Researcher: How does a nanobody grip a surface where greasy side chains lie among charges and exposed backbone? The target is a bacterial type II toxin-antitoxin system toxin of the RelE/ParE family.

Target: MAWRVEFSTPASEELFSLDVAVQRRIAKYLRDRISTEKDPRRFGKPLLGDKKGLWCYRVGDYRLISLIKESVKIVTIFRVGHRRNIYD

Starting nanobody, numbered sequentially: QVQLVESGGGLVQAGGSLRLSCAVSGRTFSIYIMGWFRQAPGKEREFVAGISWSDGTTYVADSAKGRFTISRDNAKNSVYLQMDSLKPEDTALYYCAAGRFRSLELAGYPSLYNYWGQGTQVTVSS

Folding the sequences together gives this model.
């Protein structure tokens, strides 16, 4: 059973503000690397400190801050943004 | 505010056809992607097909490919789902949805859609 991806309301609004080319690049990343039968932790990195328990995916200069819900096989993206702004 | 009203559902025998319509009204200037989803009892909502409002480019889910066709009529602010060669497993409540995202490759993510219709029931008997 393939992993599914959901977006929080804040993440979806961040995504809508991006150029269509960036949205397309993110879509391809999700299809090719996350929404598969394989463990989504094959890519990206865990976050540390006060963001412990979260996972970060890199798509060019953009970052997807995620929560990986193993029991339901869902990756929830709750932040989408440029690498300079995403960790604040 | 955007409003979506589906119509065209009903009872049909396996192998039959139906055409669903979705009338779109309200402040539509920020809507770029329209999608059809379906939900059978006890199952999660499933993407069926999506269309770019601006250029008519389409994307159809594998389960529907070759059988279902999504189209639009911009003059009528409407989107259609032509369903042919219907099977009992196509039985579901079918929803029209409208999204502010621009990439059709994102059409399969229901959480990205901002507006949803109430649904129209399609029942395919064997």
């Amino acid at each position: 059973m393939a992993w599914r991806v959901e977006f929080s309301t804040p993440a979806s609004e961040e995504l809508f503000s991006l150029d269509v080319a960036v949205q397309r690049r993110i879509a391809k990343y999700l299809r090719d690397r996350i929404s598969t039968e394989k463990d989504p932790r094959r890519f990206g990195k865990p976050l540390l400190g006060d963001k412990k328990g979260l996972w970060c995916y890199r798509v060019g200069d953009y970052r997807l801050i995620s929560l990986i819900k193993e029991s339901v096989k869902i990756v929830t993206i709750f932040r989408v943004g440029h690498r300079r702004n995403i960790y604040d | 505010q955007v409003q979506l009203v589906e119509s065209g559902g009903g009872l049909v025998q396996a192998g039959g056809s139906l055409r669903l319509s979705c009338a779109v009204s309200g402040r539509t200037f920020s809507i770029y992607i329209m999608g059809w989803f379906r939900q059978a009892p006890g199952k999660e909502r499933e993407f069926v097909a999506g269309i770019s409002w601006s250029d008519g480019t389409t994307y159809v889910a594998d389960s529907a490919k070759g059988r279902f066709t999504i189209s639009r009529d911009n003059a009528k602010n409407s989107v259609y789902l032509q369903m042919d060669s219907l099977k009992p497993e196509d039985t579901a409540l079918y929803y029209c949805a409208a999204g502010r995202f621009r990439s059709l490759e994102l059409a399969g993510y229901p959480s990205l859609y901002n507006y949803w219709g109430q649904g129209t029931q399609v029942t395919v008997s064997s």

Modeller: Mostly through CDR3, which lies across the target's helices and first strand. All structures and binding effects here are computed, not measured, and may be mistaken.

Researcher: Are the binder's CDR3 mutations Phe101 to Ser and Glu105 to Gln expected to increase affinity?

Modeller: No, a large decrease is expected. Originally Phe101 rests against target Phe16, and Glu105 forms a salt bridge with target Arg24. The mutant gives up both ring and charge and cannot be placed reliably; either loss could be responsible.

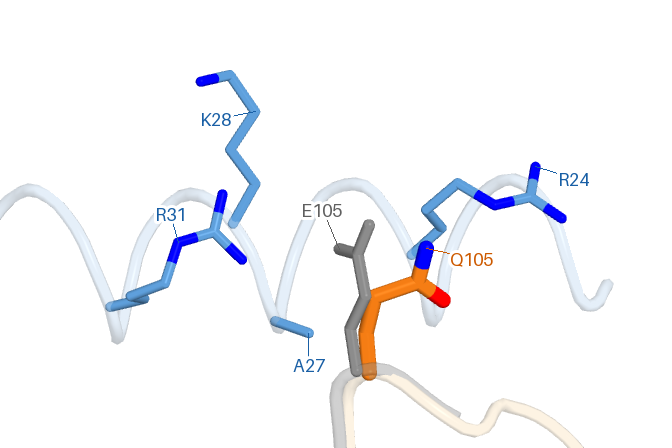
Glu105 to Gln near target Arg24 and Arg31, with the old side chain gray, the new one orange and the target blue. The close-ups each come from a single predicted structure, whose polar contacts are dashed; the description keeps to bonds found in a majority of the models.

Researcher: Do Leu106 to Phe and Leu112 to Arg improve predicted binding?

Modeller: No, it falls sharply. Leu106 contacts target Leu15 and Ala27, while Leu112 nestles among target Phe7, Ser12 and Leu15. Extra bulk or a buried charge might explain why no dependable complex emerges.

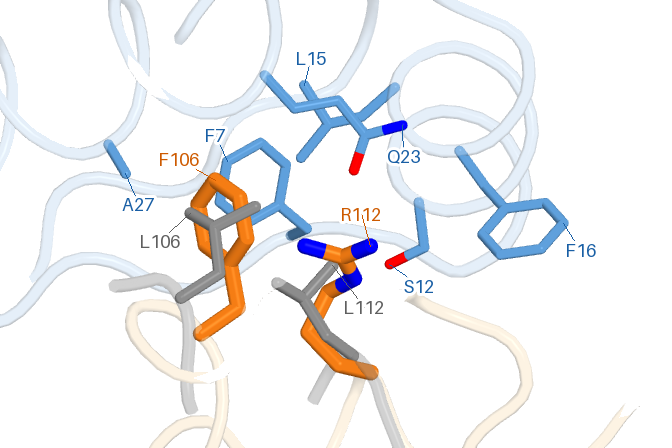
Leu106 to Phe and Leu112 to Arg, with target Phe7, Leu15 and Ala27.

Researcher: Following Arg100 to Ser and Ser111 to Arg, how does the mutant compare with its parent, the best design so far?

Modeller: It is predicted to bind far worse. Arg100 leans on target Phe16, and Ser111 hydrogen-bonds to the backbone of target Phe7. The mutant's placement is too uncertain to show which change matters.

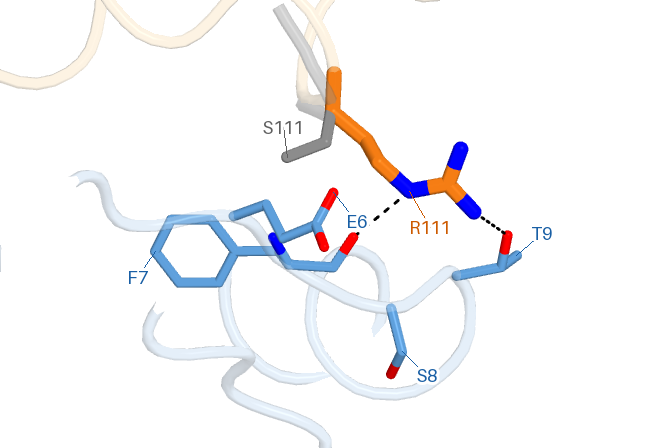
Ser111 to Arg beside target Glu6 and Phe7.

Researcher: After Ser103 to Ala and Gly108 to Tyr, how well does it bind?

Modeller: Probably better, and this becomes the parent. Ala103 keeps serine's contact and backbone hydrogen bond with target Gln23 and also touches target Arg24, so the hydroxyl seems dispensable. Position 108 makes no lasting contact either way. Binder Leu106 now reaches Gln23, and binder Tyr109 hydrogen-bonds to target Ser35. Neither mutation can take sole credit.

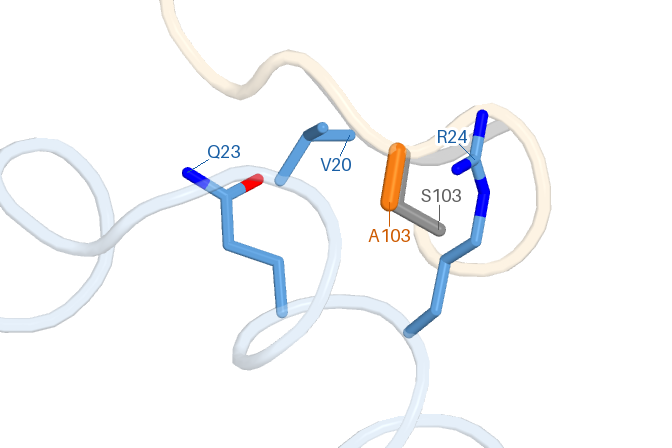
Ser103 to Ala beside target Gln23 and Arg24.

Researcher: Is the Thr57 to Ser mutant, in CDR2, predicted to bind worse than the parent?

Modeller: No, they're comparable. Neither residue engages the target, so the lost methyl probably matters little. The parent keeps Thr57.

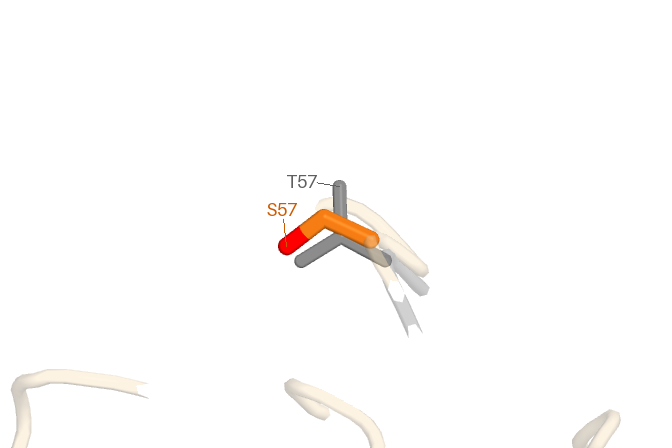
Thr57 to Ser, with no target residue close enough to draw.

Researcher: Is Tyr109 to Lys expected to increase affinity?

Modeller: No, a large decrease is expected. Tyrosine lies against target Val5, Phe7 and Leu30, whereas lysine only hydrogen-bonds to Val5's backbone. Binder Ser111 trades its bond to Phe7 for one to target Glu6, and binder Leu106 leaves target Leu15 and Gln23. A slender, charged chain apparently cannot replace the ring.

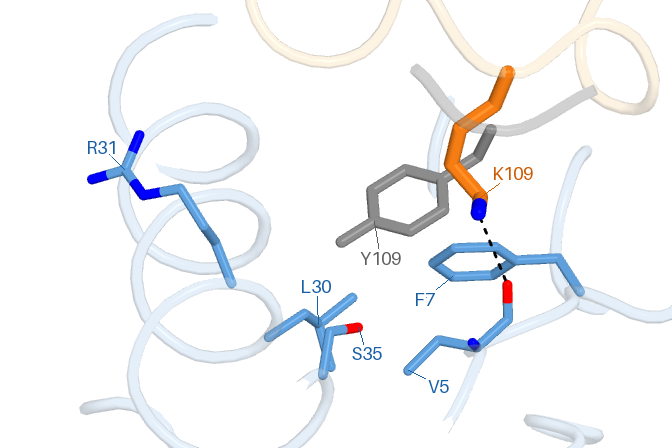
Tyr109 to Lys among target Val5, Phe7 and Leu30.

Researcher: Do Ser111 to Leu and Leu112 to Ile improve predicted binding?

Modeller: No, it is much worse. Leu111 touches target Phe7 and Ser8 but has no hydroxyl, and the backbone bond goes. Ile112 drops leucine's contacts. Binder Phe101 gains some, but binder Arg102 and Ala103 lose their backbone bonds to target Gln23, suggesting that the loop shifts.

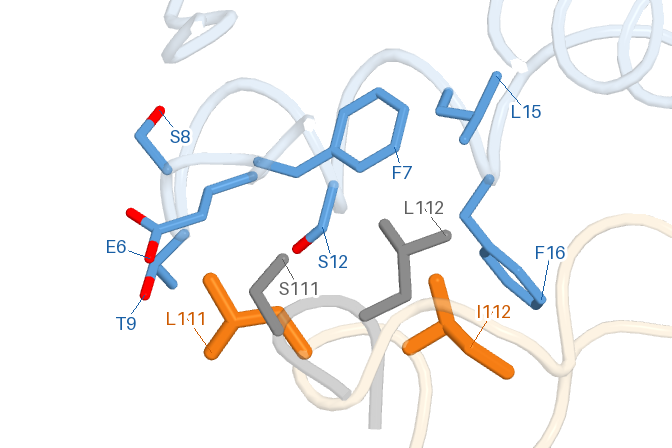
Ser111 to Leu and Leu112 to Ile near target Phe7, Ser8 and Leu15.

Researcher: How does Leu112 to Val with Asn114 to Phe compare with the parent?

Modeller: It is predicted to bind worse. The shorter Val112 touches target Phe7 and Phe16 but no longer Ser12 or Leu15. Phe114 keeps asparagine's contact with Phe16 and adds Ser12, while binder Tyr109 loses target Leu30 and Ser35. The added ring apparently does not make up the difference.

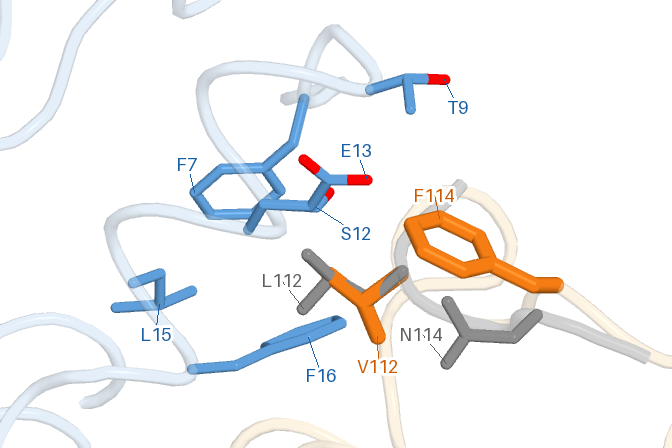
Leu112 to Val and Asn114 to Phe around target Phe7, Ser12 and Phe16.

Researcher: After Tyr109 to Trp and Ser111 to Thr, how well does it bind?

Modeller: Probably about as well as before, so the parent stays. Tryptophan keeps the hydrophobic contacts and adds target Ala27 and Arg31, but loses the Ser35 bond. Threonine, which also has a hydroxyl, preserves the bond to target Phe7. The essential chemistry seems to survive at both positions.

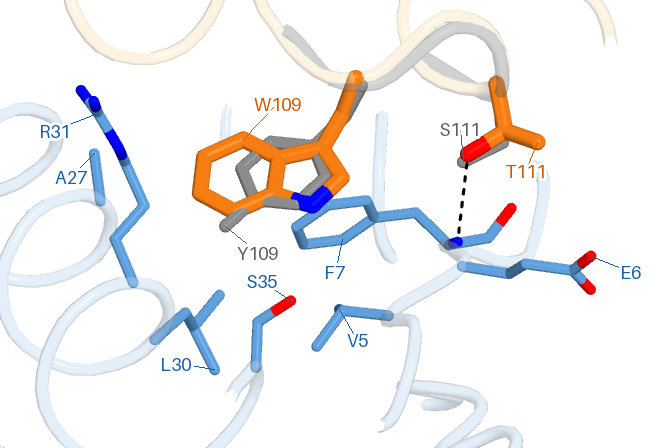
Tyr109 to Trp and Ser111 to Thr, with target Val5, Phe7 and Leu30.

Researcher: Is Leu112 to Arg, on its own, predicted to bind worse than the parent?

Modeller: Yes, far worse, with no trustworthy binding arrangement. Arginine would push a long, charged group against target Phe7 and Leu15, where leucine fits. This could account for the earlier result alongside Phe106, though it does not clear that mutation.

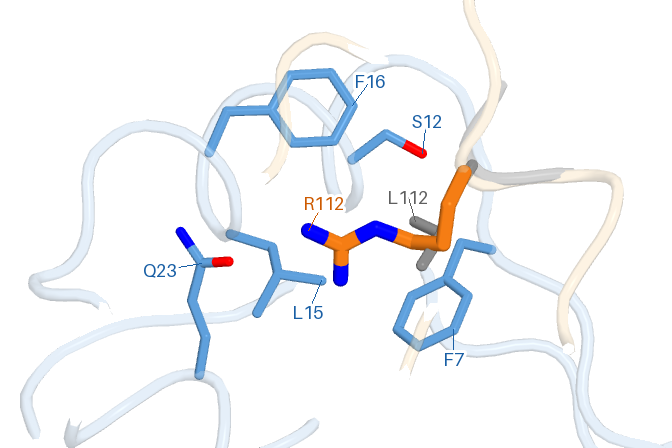
Leu112 to Arg, laid onto the earlier design's pose, near target Phe7 and Leu15.

Researcher: Are Glu105 to Gln and Leu112 to Phe expected to increase affinity?

Modeller: No, a steep decrease is expected, and the complex is again unresolved. Glutamine cannot form the salt bridge with target Arg24, and phenylalanine may crowd leucine's niche. Their effects cannot be separated.

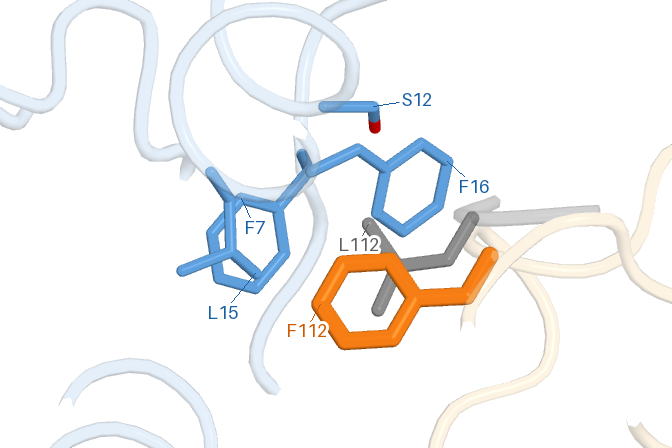
Leu112 to Phe among target Phe7, Ser12, Leu15 and Phe16.

Researcher: Do Phe101 to Thr and Asn114 to Leu improve predicted binding?

Modeller: No, it drops greatly. Both original residues contact target Phe16; Thr101 still does, but Leu114 only grazes it. Binder Leu112 gains Phe16, and binder Tyr109 loses its Ser35 bond. Poorer coverage of Phe16 is plausible, though the contacts hardly explain so large a drop.

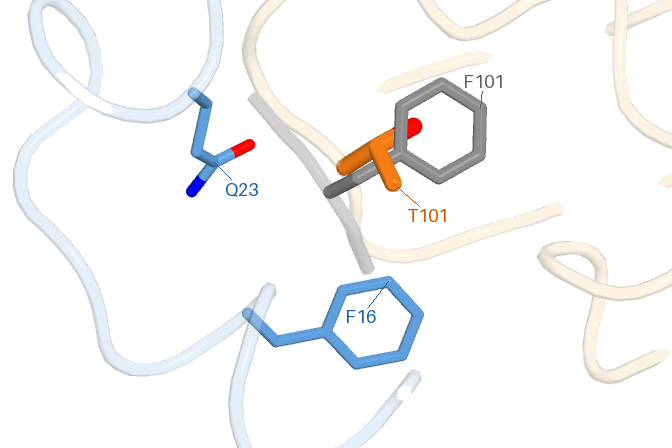
Phe101 to Thr near target Phe16 and Gln23.

Researcher: Following Leu106 to Val, how does the mutant compare?

Modeller: It is predicted to bind far worse. Leucine spans target Leu15, Gln23 and Ala27, whereas the mutant finds no convincing position. Valine is shorter and branches nearer the backbone, so being hydrophobic seems insufficient without the reach.

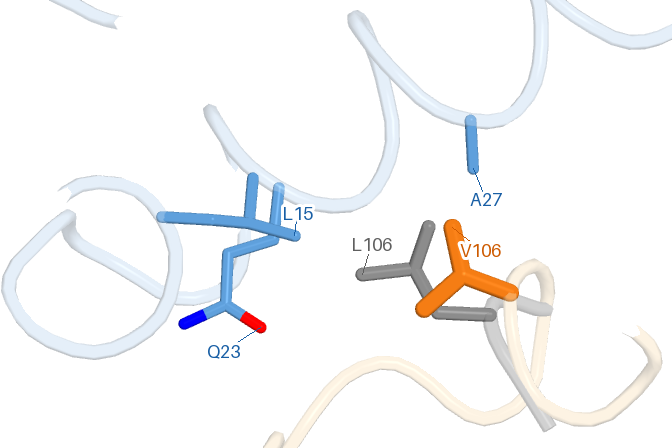
Leu106 to Val facing target Leu15, Gln23 and Ala27.

Researcher: After Ile33 to Val, in CDR1, how well does it bind?

Modeller: Probably better, making this the new parent. Neither side chain holds a contact with the target, so the interface offers no explanation. An effect on how the loops sit is only a guess.

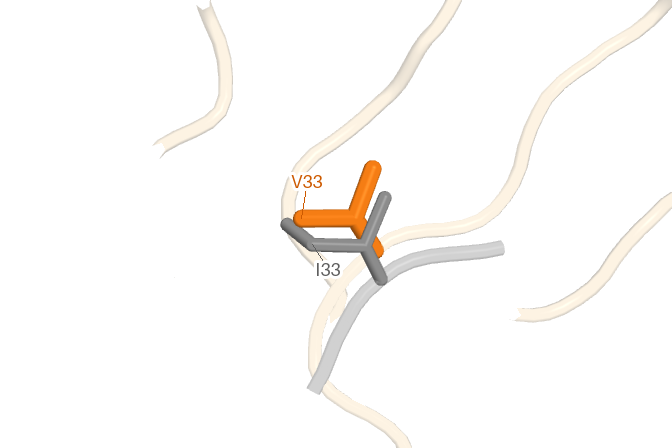
Ile33 to Val, with no target residue within drawing range.

Researcher: Is the mutant with Tyr32 to Asn in CDR1 and Leu104 to Val in CDR3 predicted to bind worse?

Modeller: No, it's better, and both mutations carry forward. Neither position engages the target before or after, but binder Arg102 gains contact with target Asp19. One or both may help indirectly by adjusting CDR3.

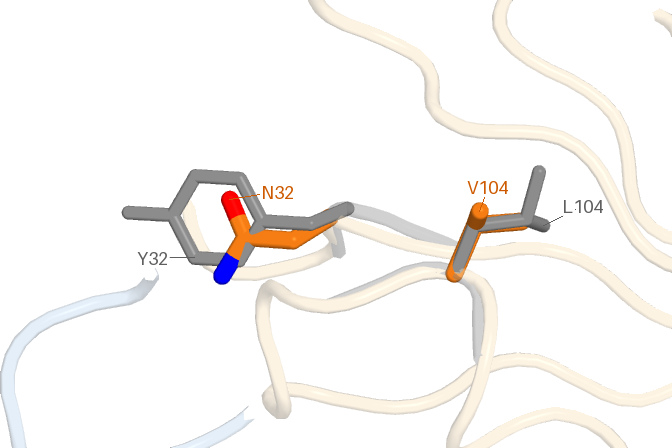
Tyr32 to Asn and Leu104 to Val, with no target residue near enough to show.

Researcher: Is Tyr109 to Asp expected to increase affinity?

Modeller: No, a large decrease is expected. In this parent, tyrosine covers its hydrophobic patch and hydrogen-bonds to target Ser35 and Arg31's backbone. Aspartate merely brushes target Val5, Glu6 and Phe7. Binder Tyr59 also loses its bond to Arg31, and binder Arg102 leaves target Leu18 and Asp19. As with lysine, charge seems a poor substitute for an aromatic face.

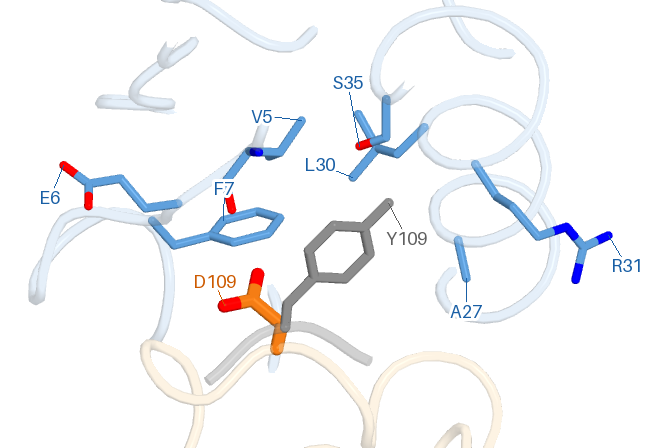
Tyr109 to Asp near target Val5, Phe7 and Leu30.

Researcher: Does Leu112 to Gln improve predicted binding?

Modeller: No, it is far worse, with no credible docking. Leucine here touches target Phe7, Ser12, Leu15 and Phe16. Glutamine is neutral and similar in size, which suggests that polarity is unwelcome even without charge.

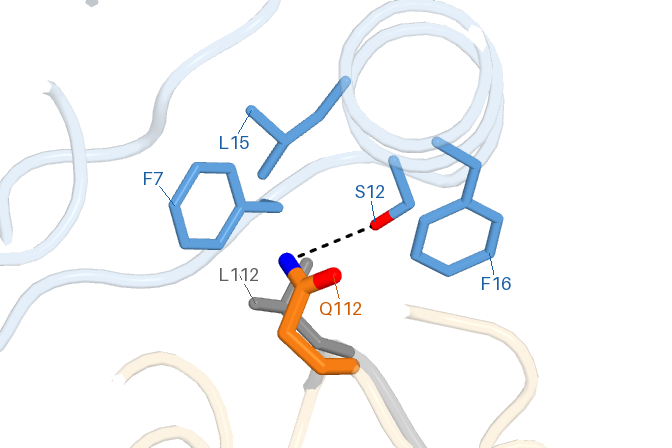
Leu112 to Gln among target Phe7, Leu15 and Phe16.

Researcher: Following Phe101 to Trp and Ser111 to Asp, how does the mutant compare?

Modeller: It is predicted to bind much worse. Trp101 still meets target Phe16. Asp111 keeps the backbone bond to target Phe7 but puts a negative charge beside target Glu6, and binder Tyr109 loses its hydrogen bonds. Repulsion is a likely contributor, although the larger ring could also matter.

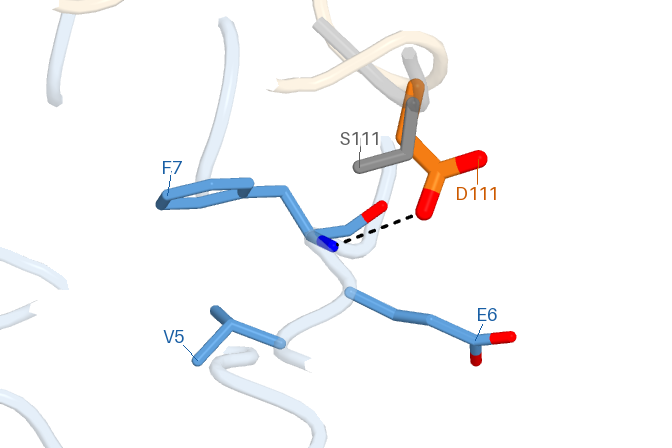
Ser111 to Asp beside target Val5, Glu6 and Phe7.

Researcher: Which design is best overall?

Modeller: The one carrying Tyr32 to Asn, Ile33 to Val, Ser103 to Ala, Leu104 to Val and Gly108 to Tyr. It is predicted to bind far better than the start, with a confidently modelled interface.

Final sequence: QVQLVESGGGLVQAGGSLRLSCAVSGRTFSINVMGWFRQAPGKEREFVAGISWSDGTTYVADSAKGRFTISRDNAKNSVYLQMDSLKPEDTALYYCAAGRFRAVELAYYPSLYNYWGQGTQVTVSS

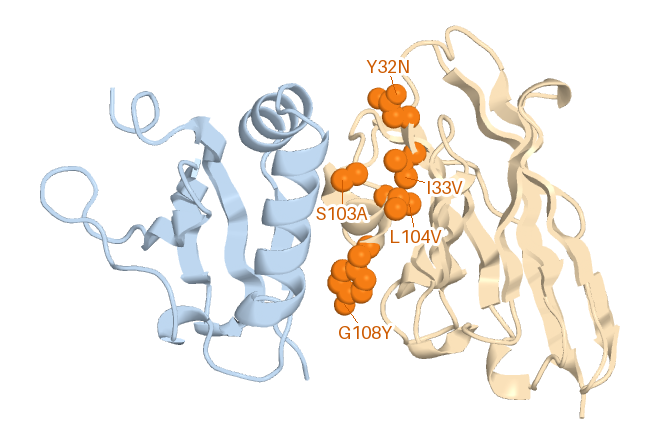
The final complex, with the target pale blue, the binder pale orange and side chains differing from the start as orange spheres.

Researcher: What does this target want from a binder?

Modeller: The predictions favor well-fitted hydrophobic side chains in CDR3: leucine at 106 against target Leu15 and Ala27, leucine at 112 against target Phe7 and Leu15, and an aromatic at 109 over target Val5, Phe7 and Leu30. They disfavor charge at 109, polar residues at 112 and shortening 106 to valine.

With less certainty, since these positions change only in pairs, they favor a small hydroxyl residue at 111 for the target's strand edge, rather than bulk or an acid beside its Glu6. The same caution applies to alanine at 103, Phe101 against target Phe16 and Glu105 opposite target Arg24. The gains come from keeping that core and changing its surroundings, mostly at positions that do not touch the target.